The site on Ribonuclease HII from Rhodococcus opacus posed a mixed chemical problem. Its strands offered backbone groups for hydrogen bonding, while nearby helices and loops set nonpolar side chains among charged ones. A nanobody had to cover the nonpolar surface without leaving polar groups short of partners.

Target sequence: MTSWPPRIVIRRSSGLRTMESALVRSGLGPVAGVDEAGRGACAGPLVVAACVLAPKPYPALARLDDSKKLTERTREELFPAITRLAVAWSVVSFPADEVDRMGVHVANIEGMRRAVAGLTTTPGYVLTDGFRVPGLPAPSLPVIGGDAAAACIAAASVLAKVSRDRVMVAMDETHPGYGFAIHKGYNTPAHLAALEVLGPCPEHRRSWSNVAALLHRVDNSSGSAR

Starting nanobody: EVQLVESGGGVVQPGGSLRLSCAASGFTFSSKWMSWVRQAPGKGPEWVSWISHDSSAKFYADSVKGRFTISRDNSKNTLYLQMNSLRPEDTALYYCATDLNISSDLPSSSQGTLVTVSS

Backbone model:
Amino acid sequence: MTSWPPRIVIRRSSGLRTMESALVRSGLGPVAGVDEAGRGACAGPLVVAACVLAPKPYPALARLDDSKKLTERTREELFPAITRLAVAWSVVSFPADEVDRMGVHVANIEGMRRAVAGLTTTPGYVLTDGFRVPGLPAPSLPVIGGDAAAACIAAASVLAKVSRDRVMVAMDETHPGYGFAIHKGYNTPAHLAALEVLGPCPEHRRSWSNVAALLHRVDNSSGSAR
Amino acid sequence: EVQLVESGGGVVQPGGSLRLSCAASGFTFSSKWMSWVRQAPGKGPEWVSWISHDSSAKFYADSVKGRFTISRDNSKNTLYLQMNSLRPEDTALYYCATDLNISSDLPSSSQGTLVTVSS
């Protein structure tokens, strides 16, 4: 009987690549990572991304290996490097009114399916950030804190976050006074204060309790019954 | 089946103008947010502009602000991009998409329209 445990080489310089390397060595590559941005926001789109990295070092992507929170500037610098160097990637989105119609959890799961389906390289395995996703075209594993544990998830996280943040910055110009360029549609004290003064705009998720309450006040000014 | 047919591309001199069109079918156009995406040779795709279903919100990438105008005609199921003061760096394959969908490859639902700005 051959001795156990399995030989897994964990290199400190490739810390986020351990899961992908093990899957590729087991014949389960290519490995796709999937993550979303904006699930918790009360305004703006839900954005989901998938990314496949080759089983090779990427010096230009070394900052994905930082377990600390990436800055907005660092994400913006990583985004073009990922889109240039990744084997395949896909970003899908649901605007606020579609998130309202579907419900955020259903939209997130469907977004993860669509992001993987948008990959031109068929994955042999999928790593998802925190969510079990039924109906993927390959075996999958939910990874809690996946953007800190797997490079392909970290890359997907950057793609989703930067894509969403660019929309929110542009939205601040169209709907000034909410602070969208700063809080990116999340429930900060500044955002909640702006909602009290300005009321919701069309980019707010109407099904969210704080937004729905404000919309009832507006609708009642034009309706017959309360 | 979703179909998006882009047209209006061509070759122009720097400083010139083009108007792109995107004819949509296979879905309720008036209920969907629409976007223009471009991909320059050897570069990744870039969002150019995004418009709400009723045109009440319009968004532009910084690189095109003040030069490009997105619009739509829901009665004709058509999306437009008016491009003025064109520069060589605007040379790209342009395509429309529903929502903010973007990927490493052109969606199978569109072919795009090529814009070339050269002196």

Every structure and every change in binding described here was computed, not measured. Residues are numbered sequentially along each chain, not by an antibody scheme.

At the start, binder residues L100 to S104 ran along the target strand from W89 to S93, while the binder's W47, W50 and F59 rested on a target helix.

## Round 1: N101E+I102F+D105N

With N101E+I102F+D105N, the binder's predicted hold on the target loosened. Binder N101 and I102 had hydrogen-bonded to the target backbone at S93 and V91, and binder D105 to target T120. The variant could not be placed reliably, and no single swap could be blamed.

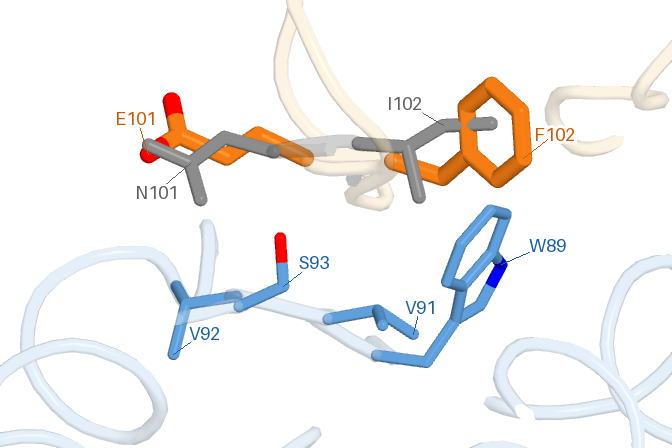
I102F and N101E, with old side chains in gray, new ones in orange, and target W89, V91, V92 and S93 in blue. Throughout, dashed lines are the polar contacts of just the one model drawn; a bond that most other predictions lack is treated as absent in the text.

## Round 2: N101T+I102Y+D105N

The N101T+I102Y+D105N variant was predicted to bind far more tightly than the starting design, and became the running best. Binder Y102 kept isoleucine's contacts with target W89 and V91 and added a hydrogen bond to target S163. Binder T101 only grazed the strand, while N105 still bonded to target T120. Elsewhere, binder H53 gained a hydrogen bond to target D97, D99 a salt bridge to target R114, and L100 backbone pairing with target S93. Tyrosine was a plausible contributor, though the swaps were not separated.

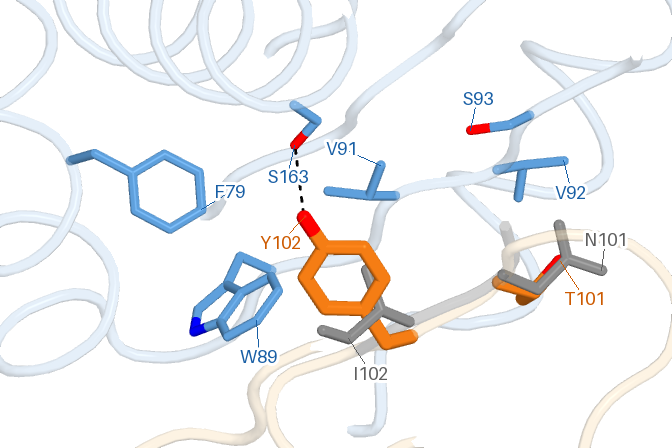
I102Y and N101T beside target F79, W89, V91, V92, S93 and S163.

## Round 3: W50A

W50A was a large loss for predicted binding. The binder's indole had lain against target P45, S93, P95 and V167, and the alanine variant had no dependable pose. A methyl group probably could not fill that broad, mostly nonpolar patch.

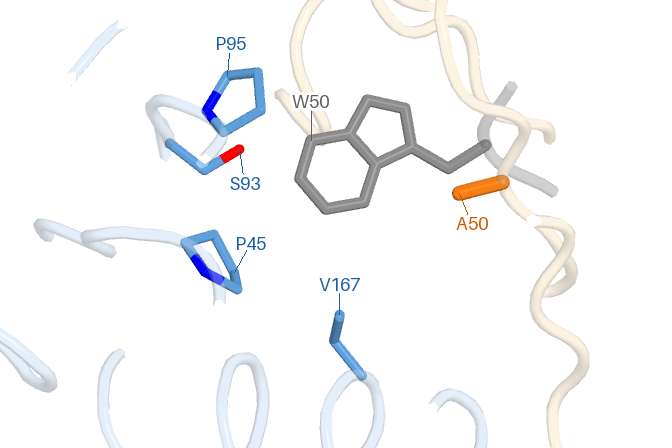
W50A with target P45, S93, P95 and V167.

## Round 4: S52L+D54R+T101G

The S52L+D54R+T101G variant lost much of its predicted affinity. Binder S52 and D54 had lacked steady target contacts and T101 had made only glancing ones, so the old contacts did not explain the loss. The new pose was too uncertain to interpret.

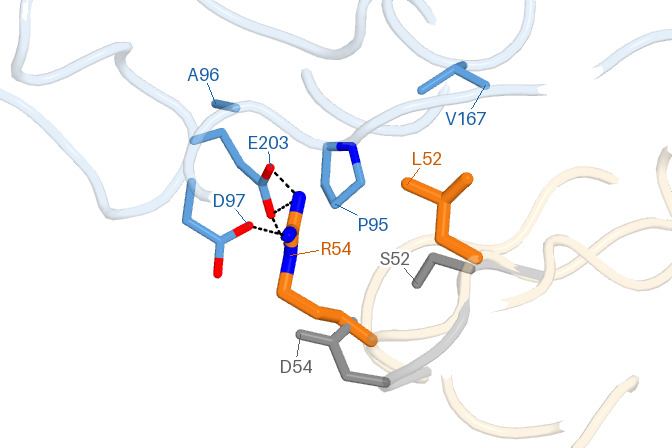
D54R and S52L near target P95, A96, D97, V167 and E203, with the old binder laid onto the new pose.

## Round 5: L100Y

Carrying L100Y, the binder was predicted to be far weaker than the running best. Leucine had held target S93 through its backbone. Tyrosine reached target S163 and V167, but the backbone-to-backbone bond with S93 disappeared, as did the links to target D97 and R114. The larger ring may have won its contacts by disturbing the strand pairing.

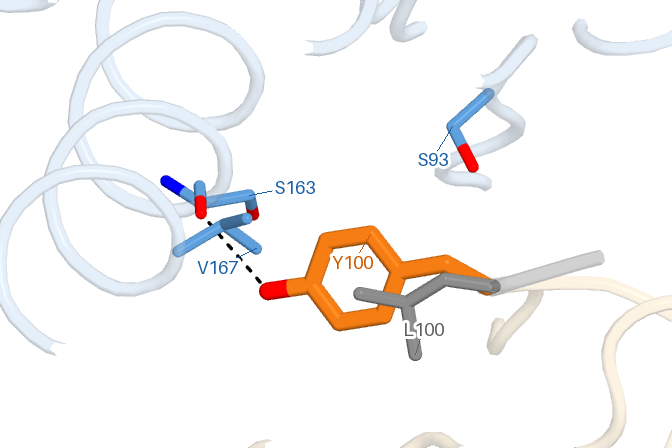
L100Y with target S93, S163 and V167.

## Round 6: W33Y

With W33Y, the modelled hold tightened, and the swap was carried forward. Binder W33 had touched target P95 and hydrogen-bonded to target D97. Tyrosine stayed on P95 but leaned on and hydrogen-bonded to target E203, suggesting that its hydroxyl was well placed for that carboxylate. The backbone of binder K58 also bonded to target T174, although binder D99 lost its salt bridge.

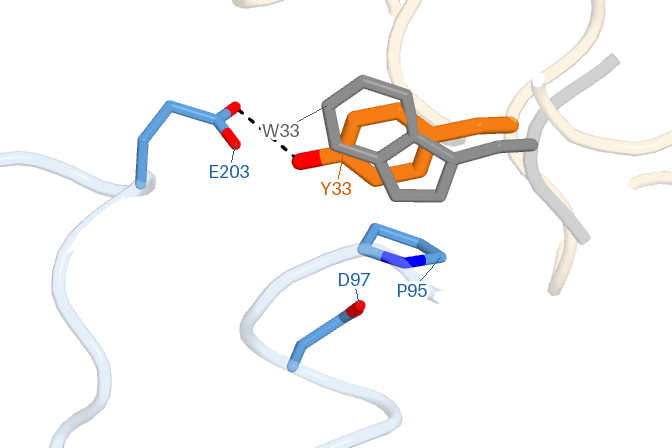
W33Y among target P95, D97 and E203.

## Round 7: S55G

Taken alone, the S55G variant was expected to bind about as tightly as the running best, and was not kept. Neither residue made steady contact with the target. Gains and losses elsewhere may have cancelled: binder W50 reached target M171, for example, while binder K32 lost its salt bridge to target E98.

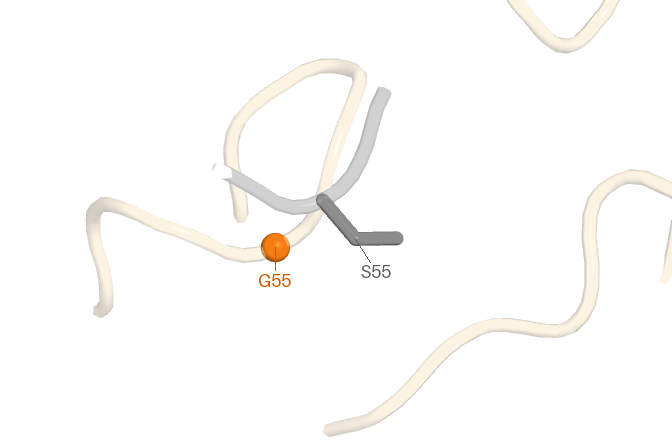
S55G, with no target residue near enough to be drawn.

## Round 8: Y102L

Y102L was a heavy loss for computed binding. Binder Y102 had spanned target F79, W89, V91 and S163. Leucine kept only the packing on W89 and the backbone bond to V91, and the pose shifted. Shorter and lacking a hydroxyl, it apparently could not bridge strand and helix.

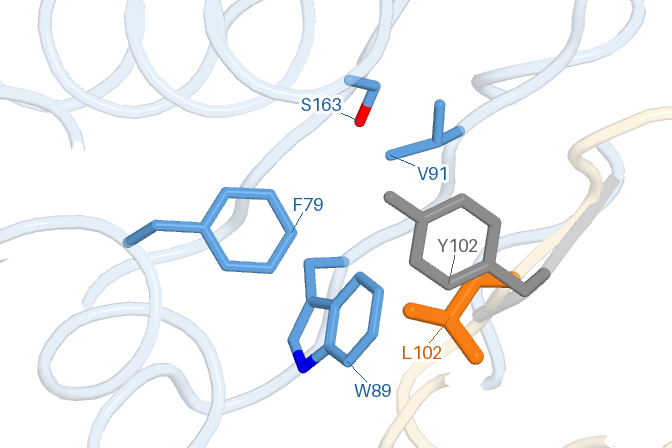
Y102L with target F79, W89, V91 and S163.

## Round 9: K32Y

The K32Y variant lost predicted affinity. Binder K32 had formed a salt bridge with target E98, despite lying near the positive target R114, whereas tyrosine merely brushed E98. The ion pair was probably worth more than relief from that repulsion.

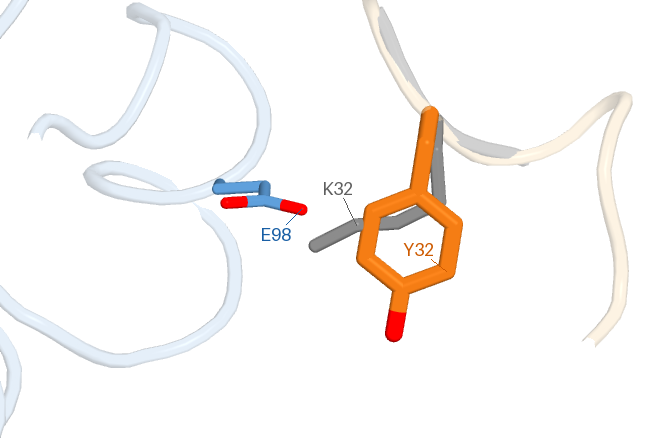
K32Y beside target E98.

## Round 10: F59K

Carrying F59K, the binder was modelled as much weaker than the running best. Its phenyl ring had rested on target A170, M171, T174 and E203, and no reliable pose emerged with lysine. Despite the nearby acid, this patch seemed to suit a flat nonpolar ring better than a flexible cation.

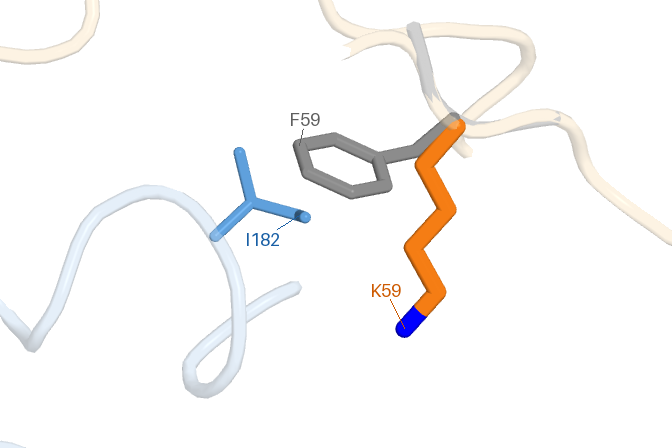
F59K and target I182, with the old binder superimposed on the new pose.

## Round 11: Y33W+S52T+Y102I

With Y33W+S52T+Y102I, the predicted hold loosened sharply. Both binder tyrosines reverted to their starting residues, removing the hydrogen bonds to target E203 and S163. The pose shifted, with binder W33 settling on target P45, P95, V167 and M171, while binder T52 found no steady partner. The missing hydroxyls were a likely cause, though each swap's share was unresolved.

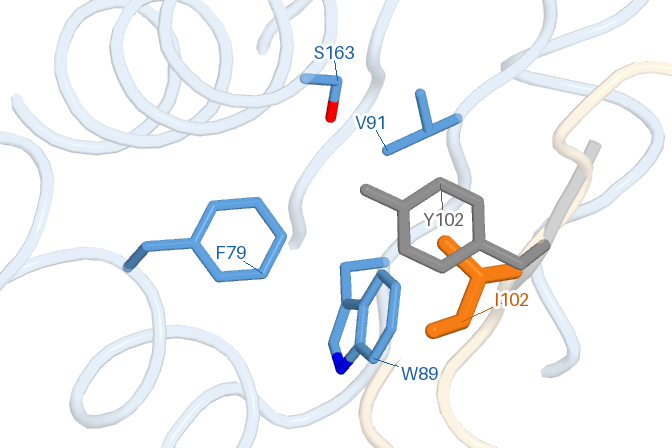
Y102I with target F79, W89, V91 and S163.

## Round 12: A57S

Taken alone, the A57S variant was predicted to bind more tightly than the running best, and replaced it. Alanine had sat at the fringe of target T174, H175 and E203. Serine nestled against E203 and hydrogen-bonded to both it and H175, apparently satisfying two polar neighbours with little added bulk.

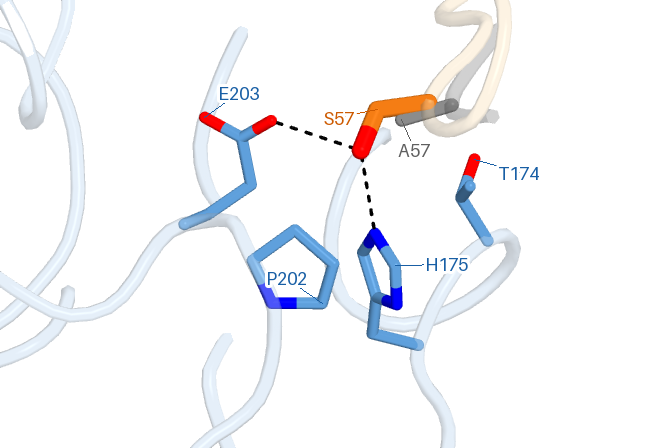
A57S among target T174, H175, P202 and E203.

## Round 13: L100N

L100N was a large loss for modelled binding. Binder L100 had bonded to target S93 through backbone atoms that asparagine also has, so those contacts did not explain the result, and the variant could not be positioned with confidence. Leucine's nonpolar side chain may have helped to shape the binder loop.

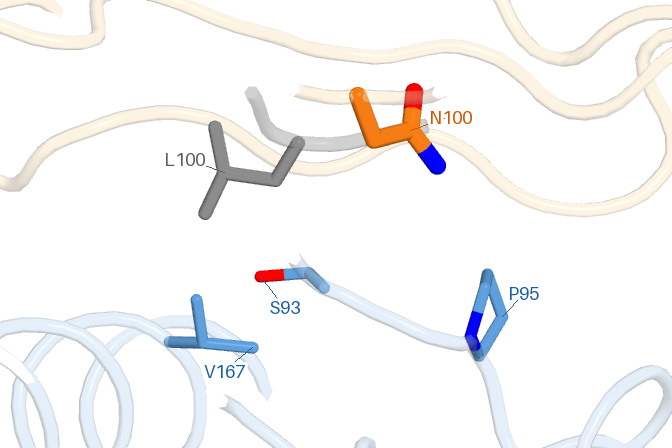
L100N with target S93, P95 and V167.

## Round 14: F59S+L100H+S103V

The F59S+L100H+S103V variant lost a great deal of computed affinity. Binder F59 had covered target A170, M171 and E203, L100 had paired with target S93, and S103 had touched target S90. No trustworthy pose remained. The loss echoed the single swaps at binder positions 59 and 100, leaving the effect of S103V unknown.

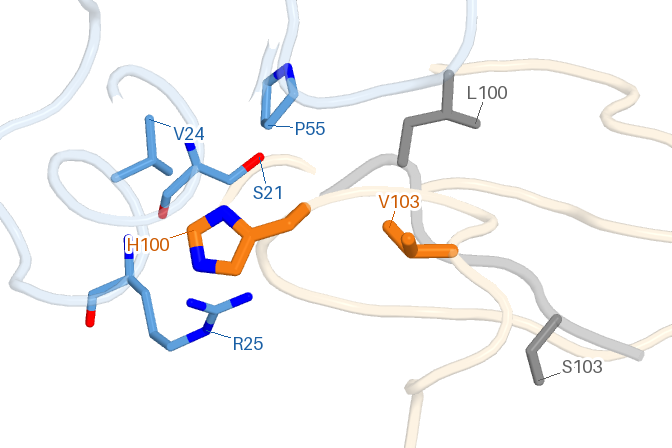
L100H and S103V near target S21, V24, R25 and P55, with the old binder overlaid on the new pose.

## Round 15: S52H

Carrying S52H, the binder was expected to be weaker than the running best. Histidine hydrogen-bonded to target E203, which serine had scarcely reached. However, binder Y33 lost its packing on E203, and binder W50 its packing on target P45. The imidazole may have crowded an acid already served by binder Y33 and S57.

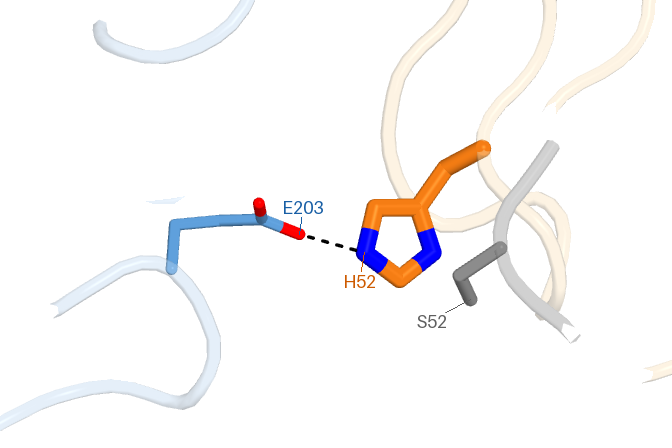
S52H beside target E203.

## Round 16: Y33W+Y102F+S103T

With Y33W+Y102F+S103T, the computed hold loosened greatly. Binder W33 kept the packing on target P95 and E203 but not the hydrogen bond. Binder F102 stayed on target W89 and V91 but lost F79 and S163, while binder T103 added a contact with target G118. Binder S57 also lost its bond to target H175. Rings without hydroxyls seemed insufficient, although no swap was isolated.

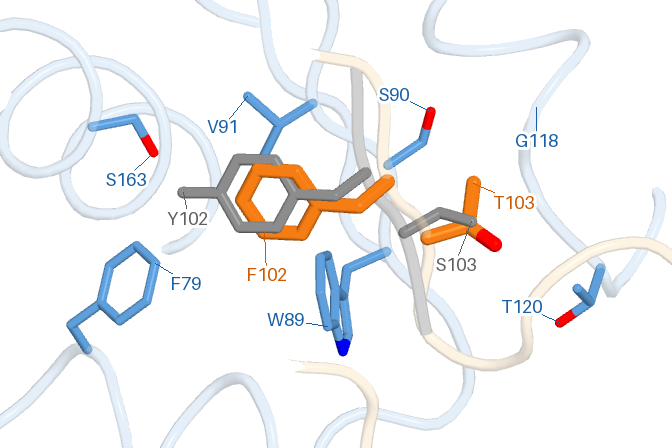
Y102F and S103T with target F79, W89, S90, V91, G118, T120 and S163.

## The resulting design

The best design was that of round 12. It carried W33Y+A57S+N101T+I102Y+D105N, had a confidently modelled interface, and was predicted to bind far more tightly than the start.

Final sequence: EVQLVESGGGVVQPGGSLRLSCAASGFTFSSKYMSWVRQAPGKGPEWVSWISHDSSSKFYADSVKGRFTISRDNSKNTLYLQMNSLRPEDTALYYCATDLTYSSNLPSSSQGTLVTVSS

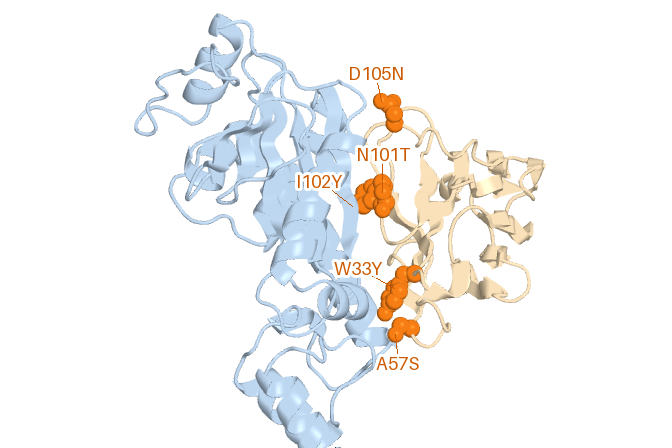
The whole final complex, with the target pale blue, the binder pale orange, and side chains that differ from the start as orange spheres.

## What the target asked of a binder

The predictions favored a binder that paired its backbone at positions 100, 102 and 104 with target S93, V91 and W89. Leucine was preferred at binder position 100, and at 102 a tyrosine that could lie on the strand while bonding to target S163. Broad aromatic side chains suited binder positions 50 and 59, over target V167, A170 and M171. The target's acids were best met by hydroxyls from binder Y33 and S57 at E203, and by the positive charge of binder K32 at E98.

The predictions disfavored replacing those rings with small, aliphatic or charged side chains, giving up the lysine at binder position 32, or making position 100 bulkier or more polar. New contacts, such as those of binder Y100 or H52, did not pay when they came at the cost of existing backbone pairing or packing.